Designing a minibinder against DsrE

The target is the sulfur reduction protein DsrE, from a bacterium of the Terrabacteria group; the sequence used may be just one domain of it.

Target sequence: MTAKLLCVGLHATDDQTLAALPFVTALGAKSGGIDVEIALVGEAVYLMKDEVARSVHGVGFPPLSELLEKTISAEIPIWI

Starting binder, 78 residues: SSDDESDDLEEIALKIMESVMKFFDEVSDDDEEGREILLKFFKYLVAQFYKNDDSNYLYDDDDDVILVFFFDPDALQQ

The two are predicted to dock like this:
């Protein structure tokens, strides 16, 4: 039996820190060699708009636009 | 069939959390506030595994398990 991770994002501008957590978690898991994918539902769907992603900056995290750039570069699937 | 699947899932979840904390320390210049938020979220997830909550994992067609992390406001209300 093998395991992989699905990170489900629920927030965008309504909670900027929770918006960042799925991406930080997915990037961290991928760097540890764990298969990971992201699903964006509800408000998080708007994170795929550049202007929204640039406006989201969680406490203690890089800007969301930077996290998205890293996510795409790491070839982590993002499902909407 | 083996009944140790939940123990394996908890171990995998803990490995994920360790990897995420290392990654966070690299990208955030050791920001303690962000680190505290991540730790609160992971403490919540571990507690869900002790409660044997099925909402945090799925099985696919090949009997592979998918751990599901919901980034939910309740996780940050500790």
């Amino acid at each position: 039996m093998t395991a992989k991770l699905l990170c489900v994002g629920l927030h965008a501008t309504d909670d900027q820190t929770l918006a960042a957590l799925p991406f930080v978690t997915a990037l961290g898991a991928k760097s540890g060699g764990i298969d990971v994918e992201i699903a964006l539902v509800g408000e998080a769907v708007y994170l795929m708009k550049d202007e929204v992603a640039r406006s989201v900056h969680g406490v203690g995290f890089p800007p969301l636009s930077e996290l998205l750039e890293k996510t795409i570069s790491a070839e982590i699937p993002i499902w909407i | 069939s083996s009944d140790d699947e939940s123990d394996d899932l908890e171990e995998i979840a803990l490995k994920i959390m360790e990897s995420v904390m290392k990654f966070f320390d690299e990208v955030s210049d050791d920001d303690e506030e962000g680190r505290e938020i991540l730790l609160k979220f992971f403490k919540y997830l571990v507690a869900q595994f002790y409660k044997n909550d099925d909402s945090n994992y799925l099985y696919d067609d090949d009997d592979d398990v998918i751990l599901v992390f919901f980034f939910d406001p309740d996780a940050l209300q500790q």

The site on the target combines a strand (T2 to V8), a largely nonpolar helical surface (T17 to G32) and a loop (V59 to P62). The binder's second strand pairs with the target strand through backbone hydrogen bonds, while its first two helices lie against the helical surface and loop. All structures and binding effects here come from computation, and none has been measured in a laboratory.

Each mutant carries several swaps and is compared with the baseline, the best design up to that point. Target residues are labelled as such; all others belong to the binder.

1. D31N, L45F and L67F together are predicted to stabilize the complex. On the binder strand, F67 keeps the backbone hydrogen bonds to target K4 and L6 and adds packing against target A3 and L5, plausibly because the ring reaches further than leucine. In the loop, N31 still touches target G60 and gains a hydrogen bond to the backbone of target V59. Position 45 makes no lasting contact. No single swap can be credited, and all three enter the baseline.

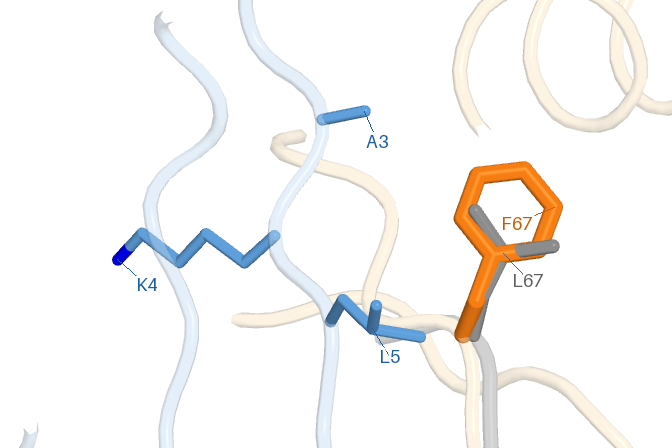
L67F beside target A3, K4 and L5, with the old side chain in gray, the new one in orange and target residues in blue. Each close-up shows one of several predicted models, with close polar atoms joined by dashes; the text counts only contacts that most of the models share.

2. V68T with F69L leaves predicted stability about the same. T68, like the similarly shaped valine, only grazes target L6 and V8. L69 preserves the packing on target L5 and the backbone bonds to target L6 and V8, so the ring seems dispensable. The baseline stays.

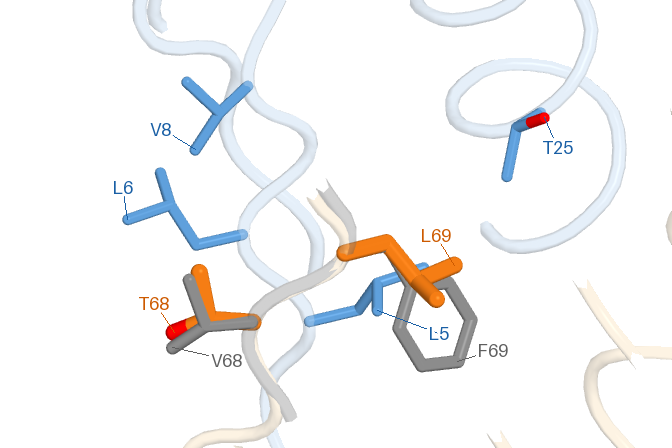
F69L and V68T with target L5, L6, V8 and T25.

3. V20H and I66E are predicted to destabilize the complex severely. The mutant cannot be placed on the target with confidence, so its contacts are unknown. In the baseline, V20 nestles against target T25, G28 and A29, where a larger, polar histidine may not fit, and I66 lightly touches target K4. Either swap could be responsible, and both are dropped.

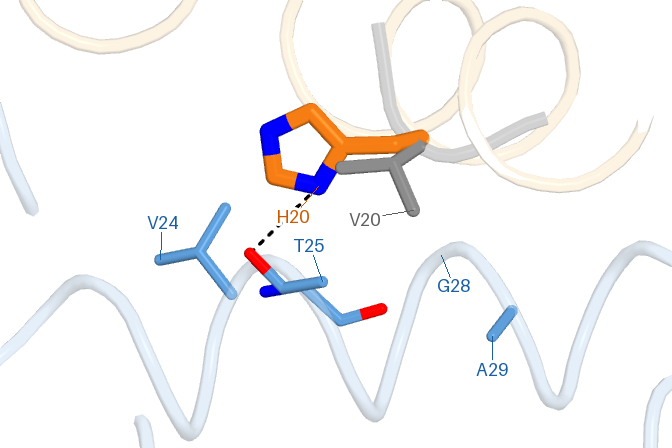
V20H with target V24, T25, G28 and A29.

4. Swapping in V65I and F67I has little predicted effect on stability. Both residues lose their packing on target A3 and their backbone bonds to target K4. I65 now brushes target K4 and L6, I67 rests on target L6, and I16 picks up target L5. Alternative nonpolar packing may offset the losses. The baseline is retained.

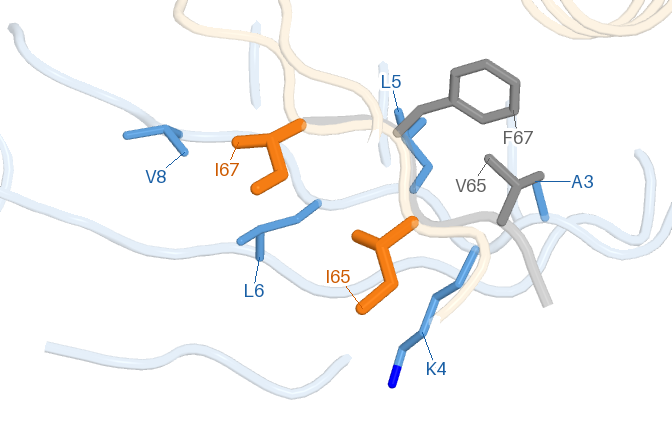
F67I and V65I with target A3, K4, L5, L6 and V8.

5. With S19A, F70I and D74S, the complex is predicted to be about as stable as before. I70 packs on target V8 as phenylalanine did, suggesting that another hydrophobic side chain will serve. Position 19 still only skims the target helix near G28 and G32, and position 74 stays out of steady contact. None is kept.

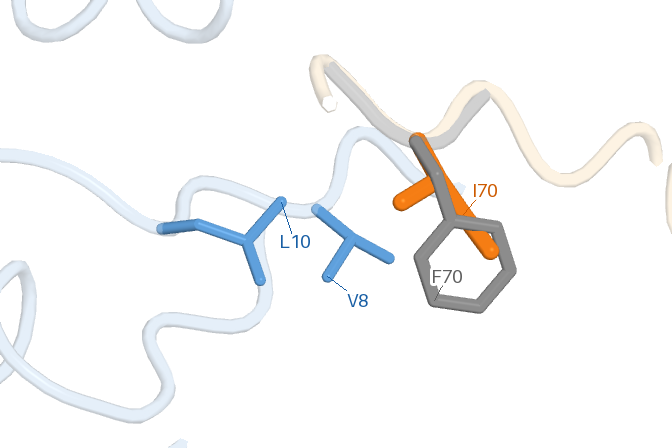
F70I with target V8 and L10.

6. The pair D64Q and F71V is predicted to destabilize the complex. The F71 ring spans target C7, L21, P22 and T25, linking strand and helix. Valine keeps the backbone bond to target V8 and touches target L18, L21 and P22, but loses the other two, while F41 loses target L18 and L21. Q64 adds target K4 to its contact with target T2. An underfilled pocket is a likely cause, though the swaps are not separated. Both are discarded.

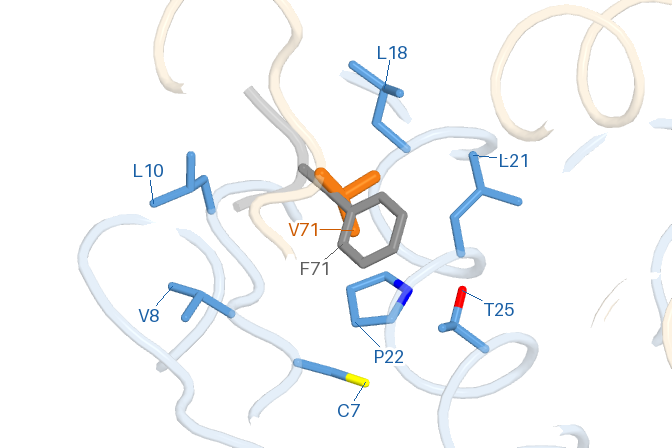
F71V with target C7, V8, L10, L18, L21, P22 and T25.

7. S19L and F24E are predicted neither to stabilize nor to destabilize the complex appreciably. L19 settles against target G32. E24 still packs on target V24 and F61, perhaps using its methylene groups while the charge stays exposed. The binder loop exchanges its hydrogen bonds for a new set, from S28 and N31 to the backbone of target G60. The baseline does not change.

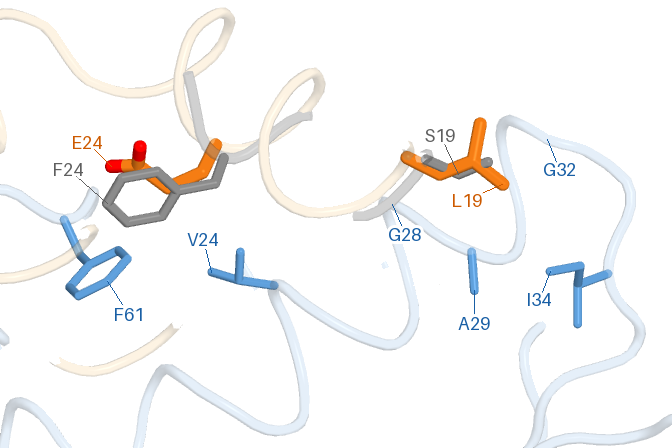
F24E and S19L with target V24, G28, A29, G32, I34 and F61.

8. Combining I66S, F67V and F69L is predicted to destabilize the complex. The backbone bonds at 67 and 69 survive, but V67 no longer reaches target A3, and S66 grazes target K4 as isoleucine did. Three strand residues shrink at once, which may thin the packing, and serine favors a strand less than isoleucine does. The mutant is set aside.

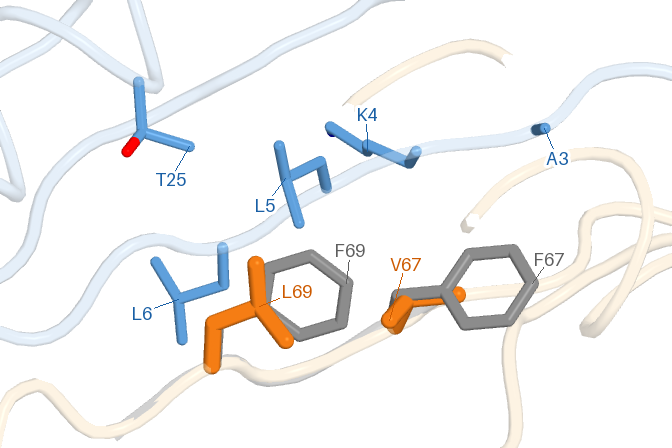
F69L and F67V with target A3, K4, L5, L6 and T25.

9. Y57I with F69L produces no clear change in predicted stability. Position 57, on the binder's first strand, has no steady target contact in either form. L69 loses its packing on target L5 but holds the backbone bonds to target L6 and V8, again suggesting that the pairing matters more here than the ring. Neither swap is adopted.

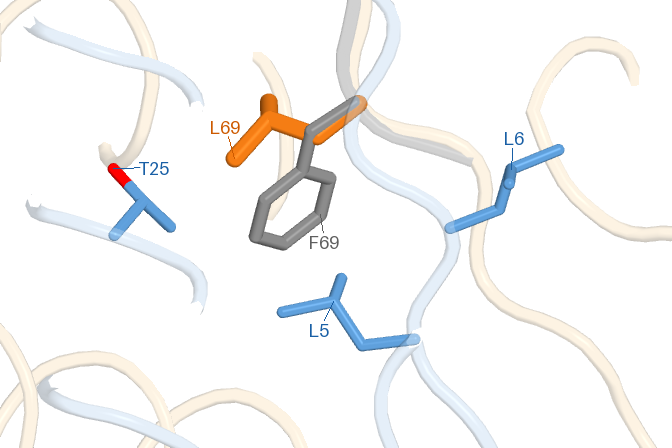
F69L with target L5, L6 and T25.

10. Destabilization of the complex is predicted for I37T and L38Y, both in the second helix. L38 packs on target L21, and I37 lightly touches target T17, L18 and L21; neither replacement keeps a steady contact. This leucine-rich patch probably suits aliphatic side chains better than a small polar threonine or a bulky tyrosine. The baseline stands.

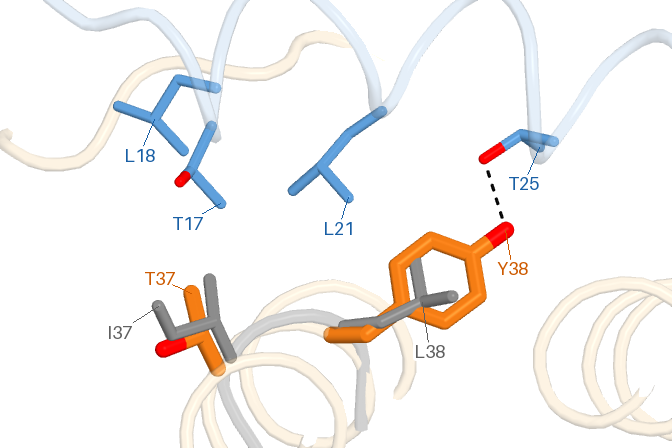
I37T and L38Y with target T17, L18, L21 and T25.

11. F24I and K51E are predicted to stabilize the complex. I24 keeps the contact with target F61 but, in this model, not with target V24. Nearby, S28 and N31 gain hydrogen bonds to the backbone of target G60, and E33 packs on target V59. Similar bonds appeared in mutant 7 without benefit, and position 51 has no steady target contact, so the contacts do not fully explain the gain. Both swaps join the baseline.

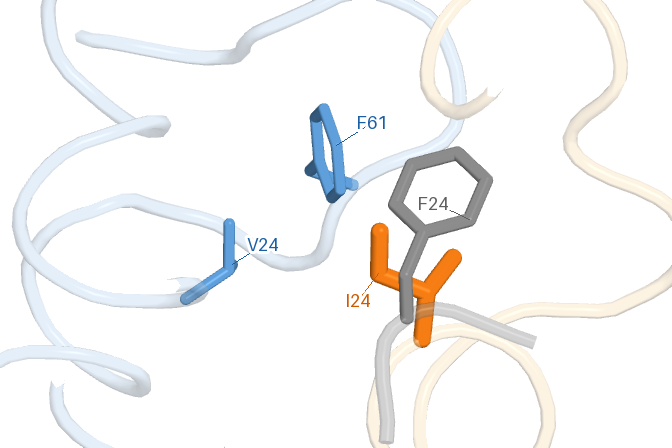
F24I with target V24 and F61.

12. For I12E with Q77N, the prediction is a stabilized complex. I12 only brushed target A3, whereas E12 packs on target M1 and A3. A long side chain with a charged tip may suit this edge of the site, where the target chain begins. F67 loses its contact with target L5, and position 77 makes no lasting contact before or after. The pair is carried forward, with the credit unresolved.

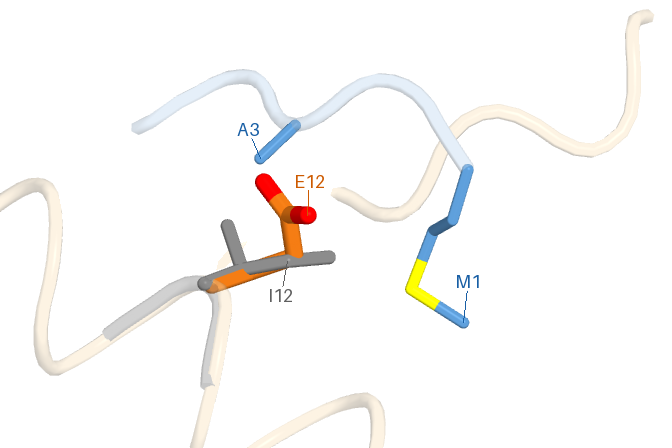
I12E with target M1 and A3.

13. I66D, V68T and F69L are predicted to destabilize the complex strongly. In the current baseline, I66 packs on target K4, which also forms a salt bridge with D60. D66 hydrogen-bonds to the backbone of that lysine, but the packing and the salt bridge both disappear. The other two swaps keep their hold near target L5, L6 and V8 and were tolerated on an earlier baseline in mutant 2, so suspicion falls on I66D. All three are dropped.

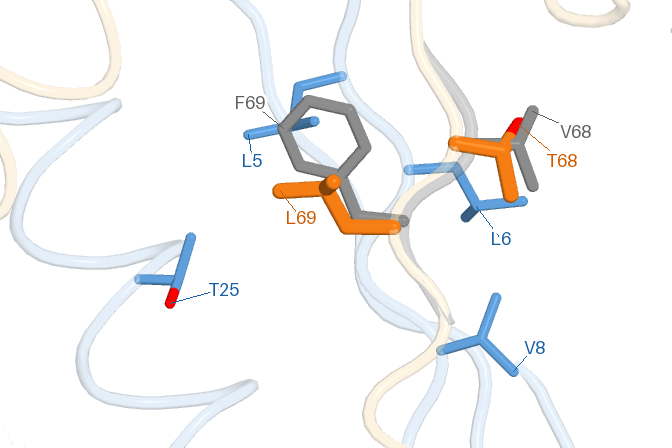
F69L and V68T with target L5, L6, V8 and T25.

14. A large destabilization is predicted for V27A, I66S and F70M. M70 preserves the packing on target V8 and L10, but A27 only just reaches target P62, and S66 only just reaches target K4. The D60 salt bridge is lost too. Shortening two hydrophobic side chains probably loosens two separate parts of the interface. The baseline is unchanged.

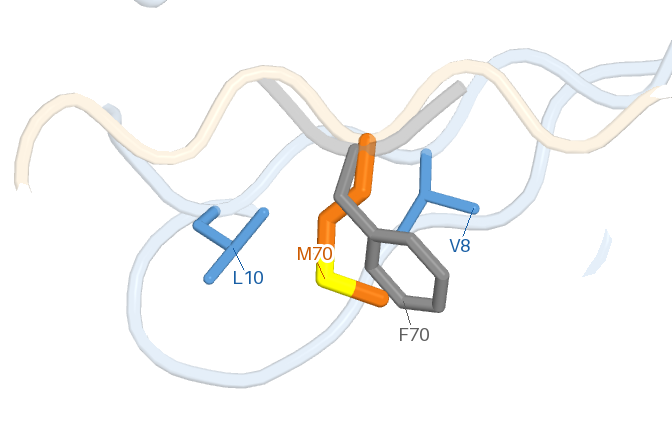
F70M with target V8 and L10.

15. I24F and Q78N leave the predicted stability of the complex essentially unchanged. In these models both isoleucine and phenylalanine pack on target V24 and F61, although the S28 hydrogen bond is lost with the ring. Position 78 has no steady target contact. This near-reversal cautions against crediting F24I alone for the gain in mutant 11. The baseline keeps I24 and Q78.

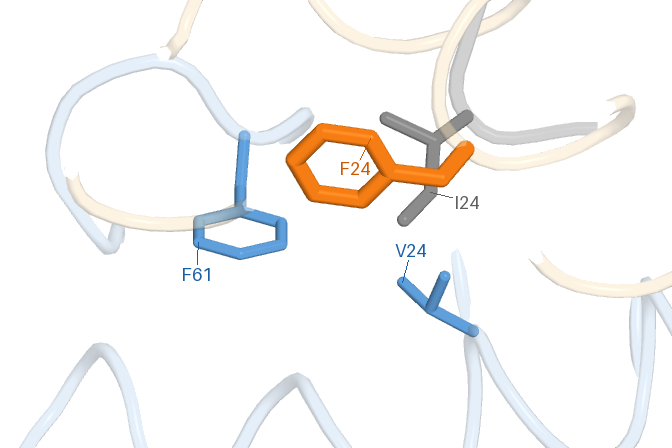
I24F with target V24 and F61.

16. Together, I66D and Q78N are predicted to destabilize the complex greatly. D66 touches target A3 and hydrogen-bonds to the backbone of target K4, yet the packing on that lysine and its salt bridge with D60 are gone. Since Q78N was tolerated in mutant 15, I66D is the probable cause. Isoleucine may support the strand and hold the lysine's aliphatic stem in place, which aspartate would do poorly. The mutant is discarded.

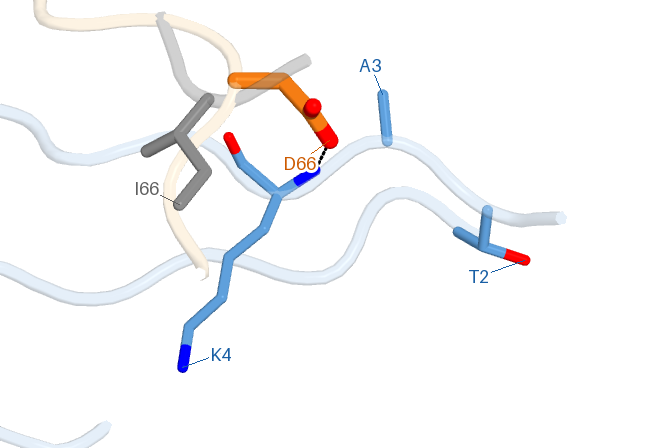
I66D with target T2, A3 and K4.

17. D74S with Q78N is predicted to be roughly neutral for the complex. Both positions lie near the binder's C-terminus and make no steady target contact, so there is little interface to gain or lose. The baseline remains.

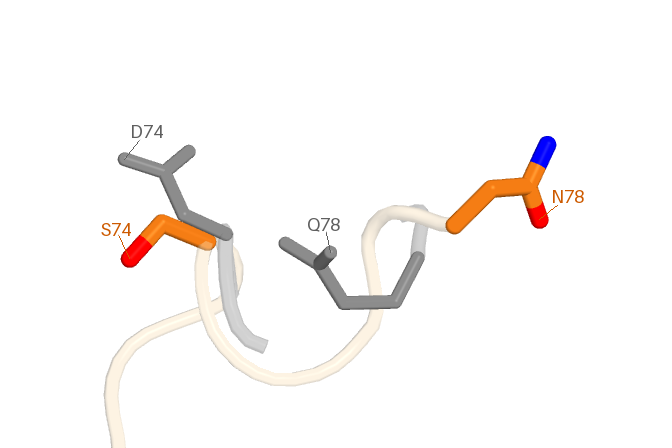
D74S and Q78N, with no target residue near enough to be drawn.

18. E12Y and I16W are predicted to destabilize the complex. Y12 keeps target A3 and trades target M1 for target I34. W16 extends from target I34 alone to target L5, T25 and A29 as well, while F69 loses target L5 and D8 loses target M1. More contact need not mean a better fit: the two large rings may crowd out existing packing. Neither is kept.

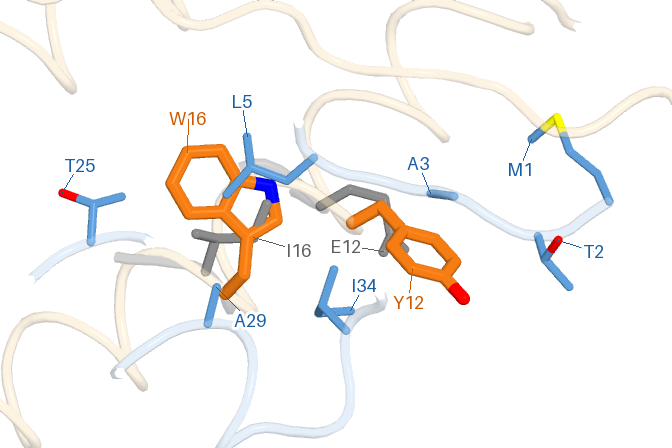
I16W and E12Y with target M1, T2, A3, L5, T25, A29 and I34.

19. With F42L and I66D, the complex is predicted to be heavily destabilized. L42 fails to maintain the contact that phenylalanine made with target T25. D66 again bonds to the backbone of target K4, at the expense of side-chain packing and the D60 salt bridge. Earlier mutants suggest that I66D could account for the result, so the cost of F42L is uncertain. Both are dropped.

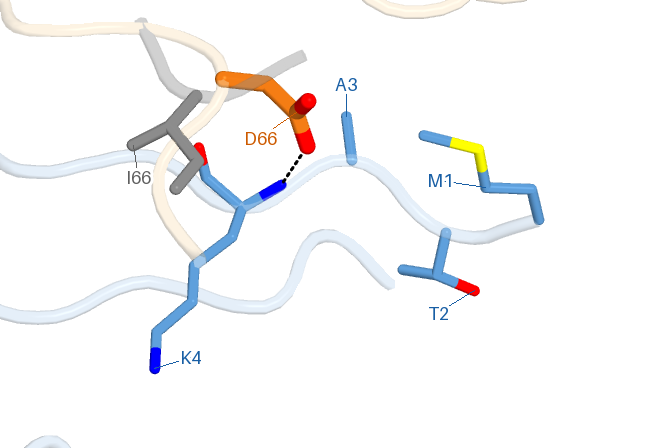
I66D with target M1, T2, A3 and K4.

The best design overall is mutant 12, which carries I12E, F24I, D31N, L45F, K51E, L67F and Q77N. Its modelled interface is confident, and its complex is predicted to be far more stable than that of the starting design.

Final sequence: SSDDESDDLEEEALKIMESVMKFIDEVSDDNEEGREILLKFFKYFVAQFYENDDSNYLYDDDDDVIFVFFFDPDALNQ

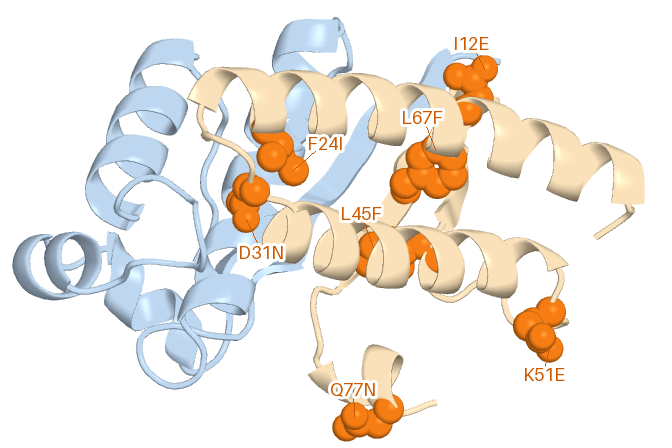
The whole final complex, with the target in pale blue, the binder in pale orange and side chains that differ from the start as orange spheres.

The predictions favor a binder that pairs with the target strand, using the backbone of V65, F67, F69 and F71 to hydrogen-bond with target T2, K4, L6 and V8. The clearest side-chain preference is isoleucine at 66, packed on target K4, with D60 and D64 supplying salt bridges to the same lysine. Every mutant with aspartate, glutamate or serine at 66 is predicted to be less stable, so the apparent opportunity to put an acid there is best avoided. Positions 67, 69 and 70 accept some other hydrophobic residues, while a large ring appears preferable at 71, between the target strand and helix.

Against the target helix, the models favor compact V20, aliphatic I37 and L38, and the rings of F23, F41 and F42. At the target loop, they favor V27 on target P62, with polar S28 and N31 bonding to the backbone; position 24 is permissive. At the edge by target M1 and A3, glutamate at 12 fits well. Because the swaps came in groups, these preferences remain inferences, but the predictions argue against large aromatics at 12 and 16 together, histidine at 20, hydroxyl-bearing replacements at 37 and 38, and shrinking several packed hydrophobic residues at once.